Researcher: Which surface of the target, the DNA polymerase III epsilon subunit from Sulfuricurvum sp., does this 81-residue minibinder cover?

The target sequence is MQVNEINPHITELTGIKASDTKDAPALKEVLIKFKLFLGDAIFVAHDVKFDYSFISKSLQKIGFAPLLNRSLCSLALAERTITSYRYALSYLNDTLHLNPNPRHHRAMSDVVTTYGLFLLSLKNIPNEVKTVEDLIKFSKEAPRHKRPKFDPLLELKEEEKD

The starting binder is QKYDPKAKRNFSVTLSDGKLYELAPLKMQTDLNGERWIVQFEKYEVTKKGRKKVREGLAYVDKDGNVRLRVRKKEEEVEVQ

Structure prediction before any mutation:
């Protein structure tokens, strides 16, 4: 399986988060559209368990089965492909320049950033990772990169450290 | 003045505080488009008696070998000596 076949399946959460304004019919419509869009695709998100659980529970509340899609955590993948002090999405975006246009509303910006992070991680996976199943296994089982001991963005004066 | 990140050598810079620092690369990776290297390094203040570790830092090296150091939210171009 080509690595590029995974990329079109990064999950977009923008419409769902925007409908959290208590308009239940709008949320139901968004969830149905999202489920149809997702199909059998791999659900990709940064720290994926929270987003996956939220969507799965939301679908069940409107009468659907829980999600059964395979998932991939871009945070876990980044921990095994990129060396960084922090793996929060905003920190990675800032230090790696993944999404230079922050003027879009936050949810869509996070989708673009997560996609860029995913692509960067894929440049660093071993050649032996060929399938989606290989990639999911790698993201969970491969050793994490050792983190720097100090935040490289923070500089303190020595007389202030005591 | 130009730095080649593929050499993975320590390099020296004088920062805006007037002090000489030696930067020792720890990890290097290209950015998404392959246009720059992102370099994590240990920073050492160079003194007459040797060097004193200060902190880890982050630098960006473009295709022309120009180096910019990341300091909080700002980047500073530096001259490699």

Modeller: It covers helical patches around the target's D94 to L96 and L119 to K123, plus loop residues T83, H97 and a stretch from P148 to E155. Every structure and effect on binding here comes from computation, with no experiment behind it. Each trial alters the template, the best design so far.

Researcher: What does K43->P do to the binder?

Modeller: The variant is expected to be a much weaker binder. K43, on the binder's third strand, forms a salt bridge with the target's E155, and with proline no reliable placement emerges. Proline lacks both the charge and a backbone NH, so it may also disrupt the sheet.

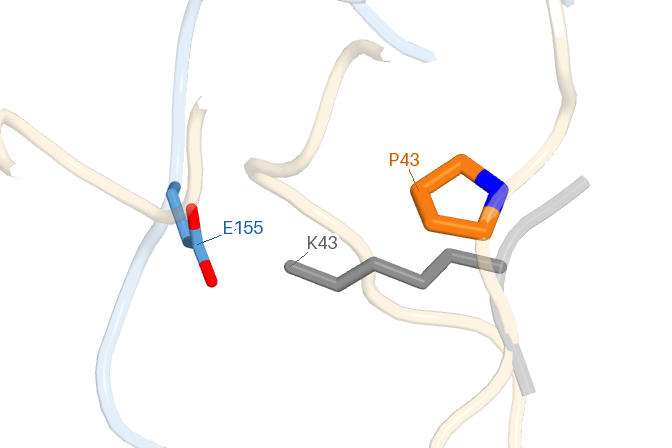
K43->P overlaid on the template's pose near E155, with the old side chain gray, the new one orange and target residues blue. These views use one predicted model apiece and draw its polar contacts as dashes; the text follows the consensus of the predictions, so the two can differ.

Researcher: And I38->L, on the same strand?

Modeller: That is computed to be about neutral, so the template stays. Either side chain rests against the target's L96, as suits two hydrophobic residues of equal size, though the binder's L32 loses touch with the target's L120.

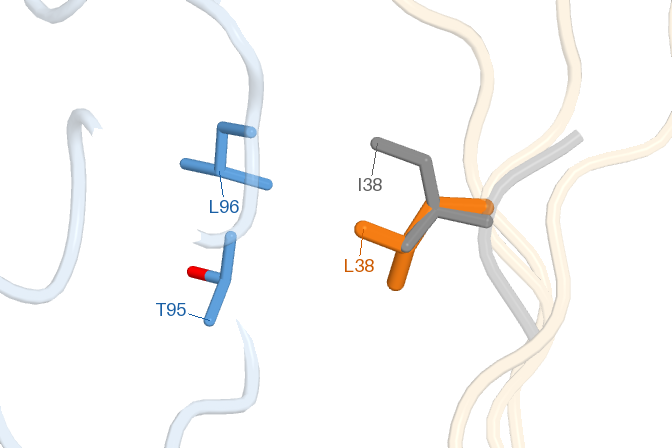
I38->L beside the target's T95 and L96.

Researcher: How does E75->L fare?

Modeller: It is computed to be unfavorable. E75, on the seventh strand, hydrogen-bonds to the target's H97. A leucine side chain cannot do that, and the binding arrangement becomes uncertain.

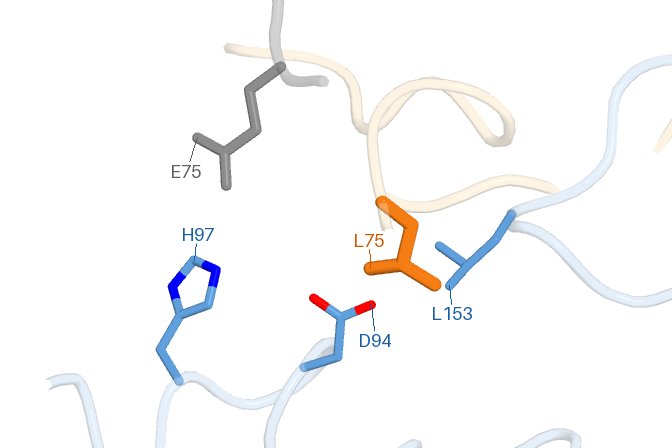
E75->L overlaid on the template's pose, with the target's D94, H97 and L153.

Researcher: What about R70->V?

Modeller: A weaker binder is expected. From the sixth strand, R70 forms a salt bridge with the target's D94, hydrogen-bonds to its backbone and leans on L153. Valine is short and uncharged, which may be why the complex is no longer modelled with confidence.

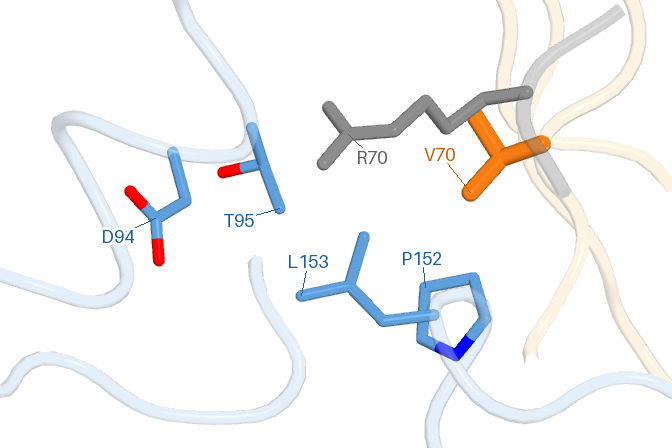
R70->V with the target's D94, T95, P152 and L153.

Researcher: Suppose L58->G/V71->R are made together.

Modeller: The pair is computed to be strongly unfavorable, and the pose is unreliable. L58, on the fifth strand, lies against the target's T95 and P152, while V71, on the sixth, has no consistent partner. Glycine removes that packing and arginine adds bulk and charge, but their effects cannot be separated.

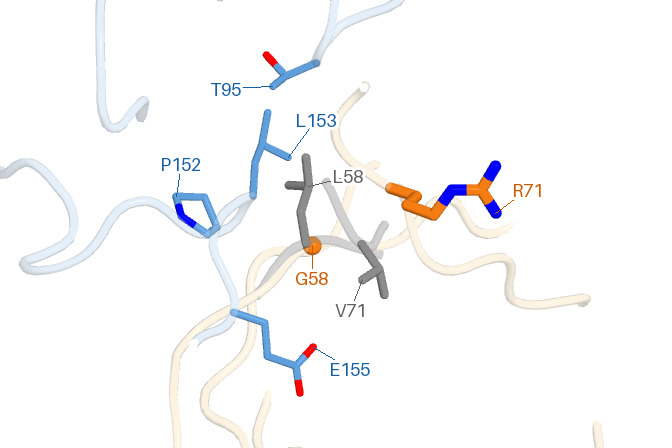
L58->G/V71->R overlaid on the template's pose, with the target's T95, P152, L153 and E155.

Researcher: What happens with R70->L?

Modeller: This too is expected to be a weaker binder, without a dependable placement. Leucine is longer than valine but equally unable to pair with the target's D94, suggesting that hydrophobic bulk cannot replace arginine here.

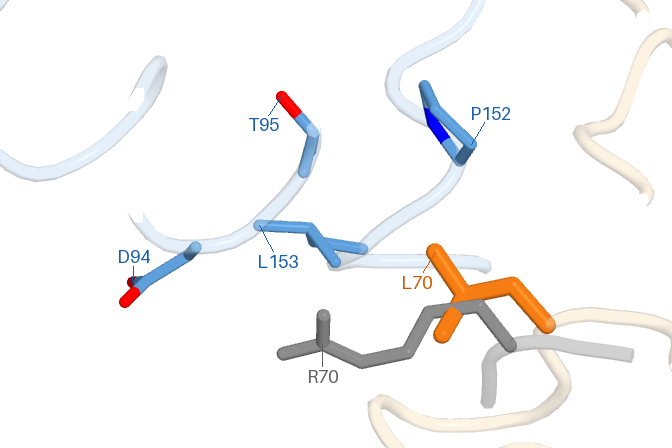
R70->L with the target's D94, T95, P152 and L153.

Researcher: And Q29->R, on the second strand?

Modeller: The change is computed to be very unfavorable. Q29 only grazes the target's T81, I82, T83 and L96, and the arginine variant has no clear pose. Such light contacts explain little, though a long, charged side chain may not fit there.

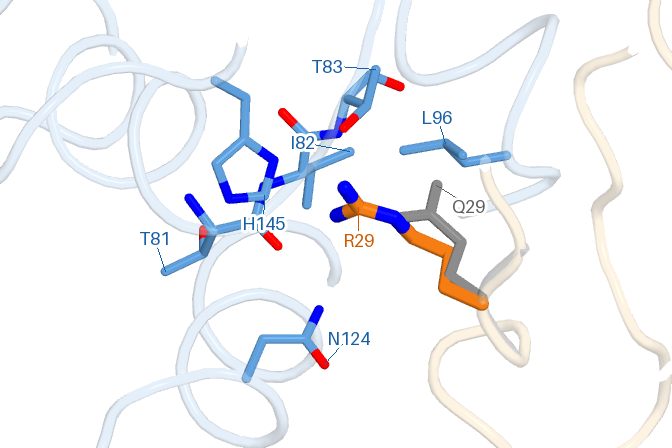
Q29->R overlaid on the template's pose, with the target's T81 to T83 and L96.

Researcher: How about K27->E/Q29->A?

Modeller: Expect a far weaker binder from the predictions, with its position in doubt. K27, also on the second strand, rests on the target's T83. Reversing its charge or trimming Q29 could each be responsible.

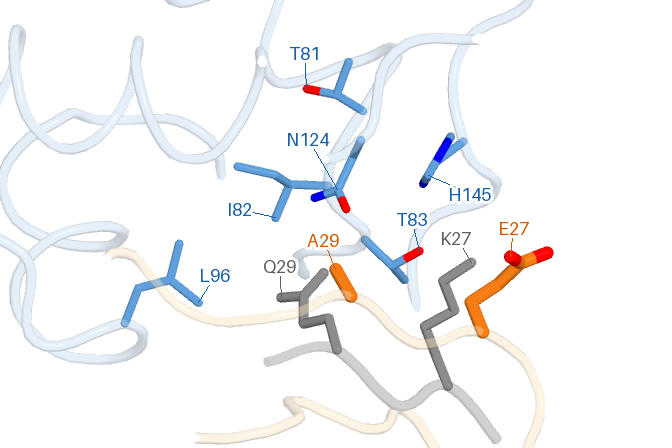
K27->E/Q29->A near the target's T81 to T83 and L96.

Researcher: What does I38->W give?

Modeller: It is computed to be highly unfavorable. Isoleucine sits against the target's L96, whereas tryptophan yields no trustworthy complex. Since leucine is tolerated, the large ring probably exceeds the space available.

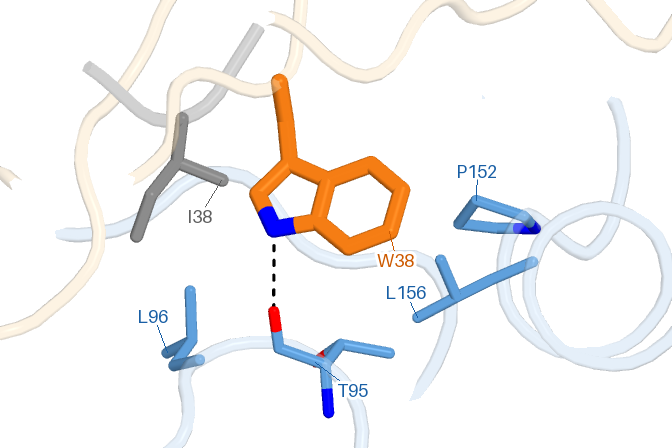
I38->W with the target's T95, L96, P152 and L156.

Researcher: And the loop changes G34->Q/R36->Q?

Modeller: That design is expected to be a much weaker binder, and its docking is uncertain. In the template, G34 brushes the target's K123, and R36 lies against H97 and hydrogen-bonds to it. Glycine may permit a turn that glutamine strains, but this trial isolates neither change.

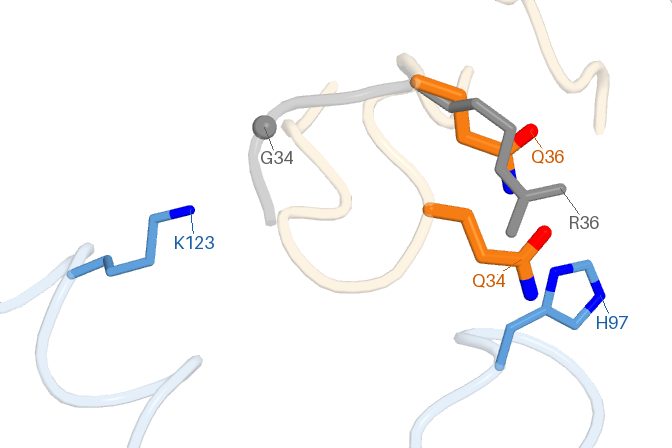
G34->Q/R36->Q overlaid on the template's pose, with the target's H97 and K123.

Researcher: What about E75->A?

Modeller: The computed effect is unfavorable. Alanine gives up the hydrogen bond to the target's H97 and finds no lasting contact. Together with the leucine result, that suggests this template benefits from a polar partner there.

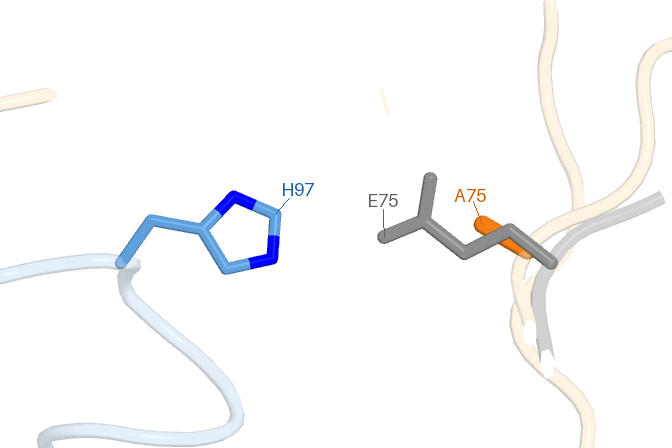
E75->A beside the target's H97.

Researcher: How does K43->R/V71->T turn out?

Modeller: It is expected to be a stronger binder and becomes the template. Position 43 trades its salt bridge with the target's E155 for a light touch on L156, while T71 now rests on E155 and hydrogen-bonds to it. Threonine keeps valine's branched shape and adds a hydroxyl, though neither change can be credited alone.

Elsewhere, the binder's Y21 meets L156, R55 meets E159, and R72 forms a salt bridge with D151. The binder's E56 loses its hydrogen bond to the K149 backbone, and E75 its bond to H97, so that bond is evidently not indispensable.

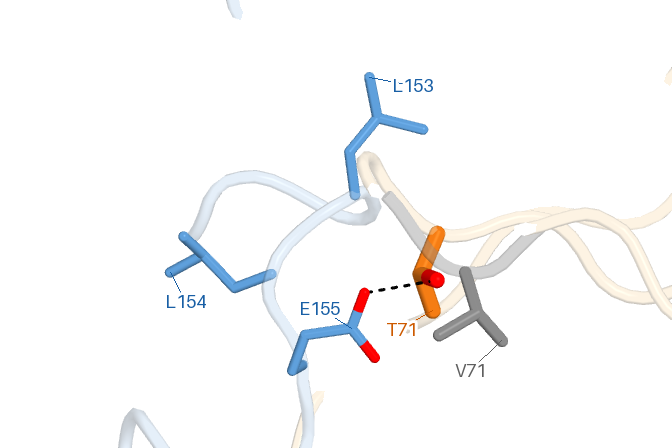
The V71->T change beside the target's L153, L154 and E155.

Researcher: What does E45->R do on that template?

Modeller: It is computed to be favorable and is carried forward. E45, on the third strand, has no regular partner, but arginine lies along the target's K161 and hydrogen-bonds to its backbone. The binder's K19 does likewise, and K52 bonds to the backbone of E159, although R55 leaves that residue. The target's tail is rich in acidic residues, so a long, positive side chain plausibly suits it better than glutamate.

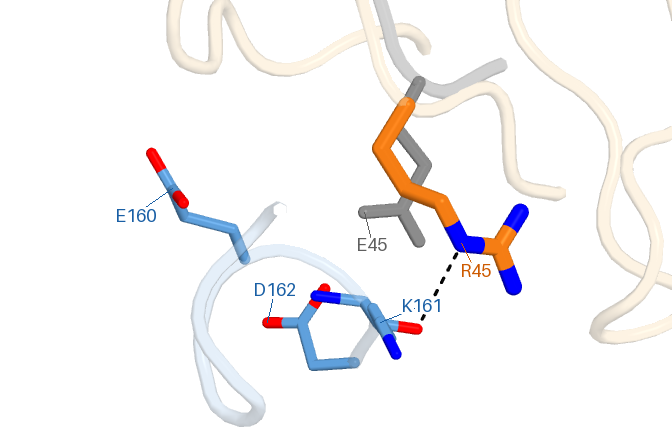
E45->R with the target's E160, K161 and D162.

Researcher: And R36->E?

Modeller: A stronger binder is expected, and the template now includes E36. Arginine's packing and hydrogen bond with the target's H97 dwindle to a glancing contact, while the binder's Y60 gains a hydrogen bond to H97. K52 loses its bond to E159. Removing arginine may let tyrosine engage the histidine, though the contacts only partly explain the gain. It also casts some suspicion on G34->Q in the earlier pair.

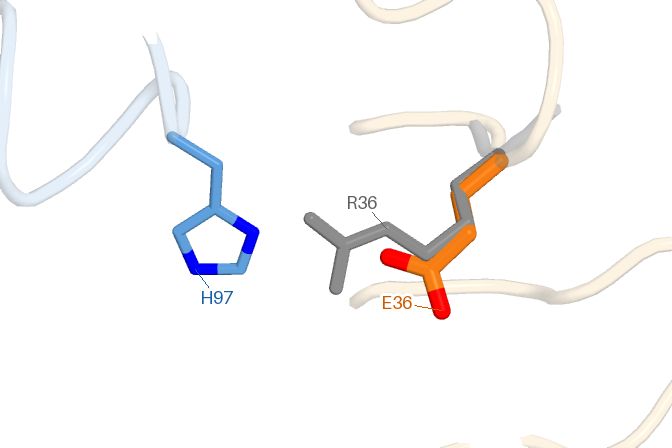
R36->E beside the target's H97.

Researcher: What comes of E56->L?

Modeller: That is computed to be unfavorable. This loop glutamate only skims the target's P148, F150 and P152, whereas leucine settles against both prolines, and the binder's E75 regains H97. However, the binder's K19 lets go of K161, and L32 of L120. Those losses may outweigh the new hydrophobic packing.

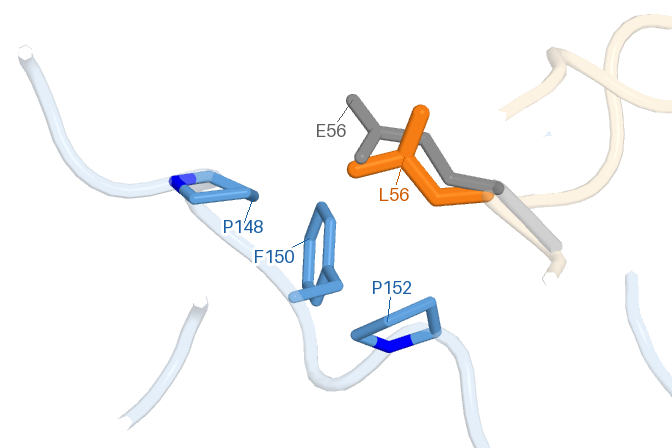
E56->L with the target's P148, F150 and P152.

Researcher: How about K52->R?

Modeller: Binding is expected to be essentially unchanged, so the template keeps lysine. K52, on the fourth strand, has only slight contact with the target's E159, while arginine hydrogen-bonds to the backbone of D162. A bond to the very end of the chain may add little.

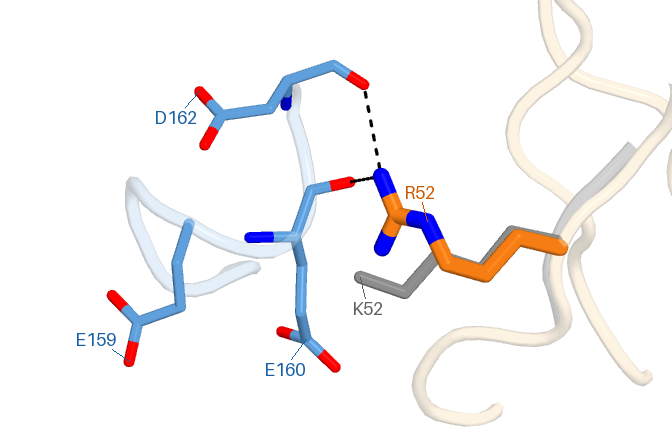
K52->R with the target's E159, E160 and D162.

Researcher: What does R70->L do on the present template?

Modeller: Here it is expected to be a far weaker binder. Leucine keeps the contact with the target's L153 but loses the salt bridge to D94. The binder's K19 and Y21 also release K161 and L156. New contacts from its R55 to F150, L58 to P152 and E75 to H97 do not compensate. Every replacement tried at position 70 points to the value of pairing with D94.

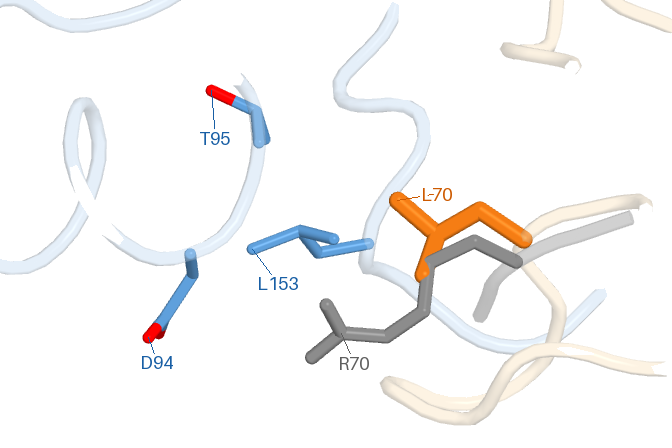
R70->L with the target's D94, T95 and L153.

Researcher: Which design is best overall?

Modeller: The one carrying R36->E/K43->R/E45->R/V71->T. It is expected to be a much stronger binder than the starting design, and its interface is confidently modelled.

Its sequence is QKYDPKAKRNFSVTLSDGKLYELAPLKMQTDLNGEEWIVQFERYRVTKKGRKKVREGLAYVDKDGNVRLRTRKKEEEVEVQ

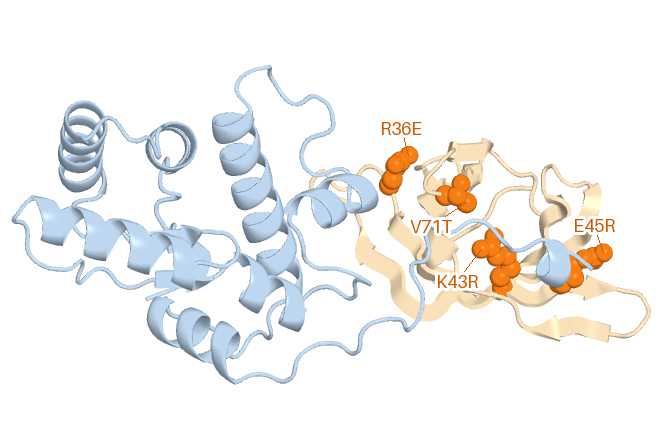
The final complex, with the target pale blue, the binder pale orange and side chains that differ from the start as orange spheres.

Researcher: So what does this target want from a binder?

Modeller: Around the target's D94 to H97, the predictions favor arginine at binder position 70 for D94, a medium aliphatic side chain at 38 for L96, leucine at 58 against T95, and tyrosine at 60 to hydrogen-bond with the T95 backbone and H97. Position 36 does better with glutamate than arginine. On the flanks, the binder's L32 covers the target's G116, L119 and L120, the backbone at 31 and 32 bonds to K123, and K27 and Q40 hold T83.

Along the target's tail, they favor long, basic side chains and a small hydrogen-bond donor. The binder's R45 and K19 reach the backbone of K161, R55 pairs with E160 and R72 with D151, and T71 bonds to E155, while Y21 and R43 rest on L156.

They disfavor proline at binder position 43, tryptophan at 38, arginine at 29, leucine at 56, and the nonpolar replacements tried at 70 and, in the starting design, at 75. The paired changes at 27 and 29, 34 and 36, and 58 and 71 also fare poorly, without showing which member is responsible. An added contact is not enough by itself, because the predictions reflect what the whole interface keeps.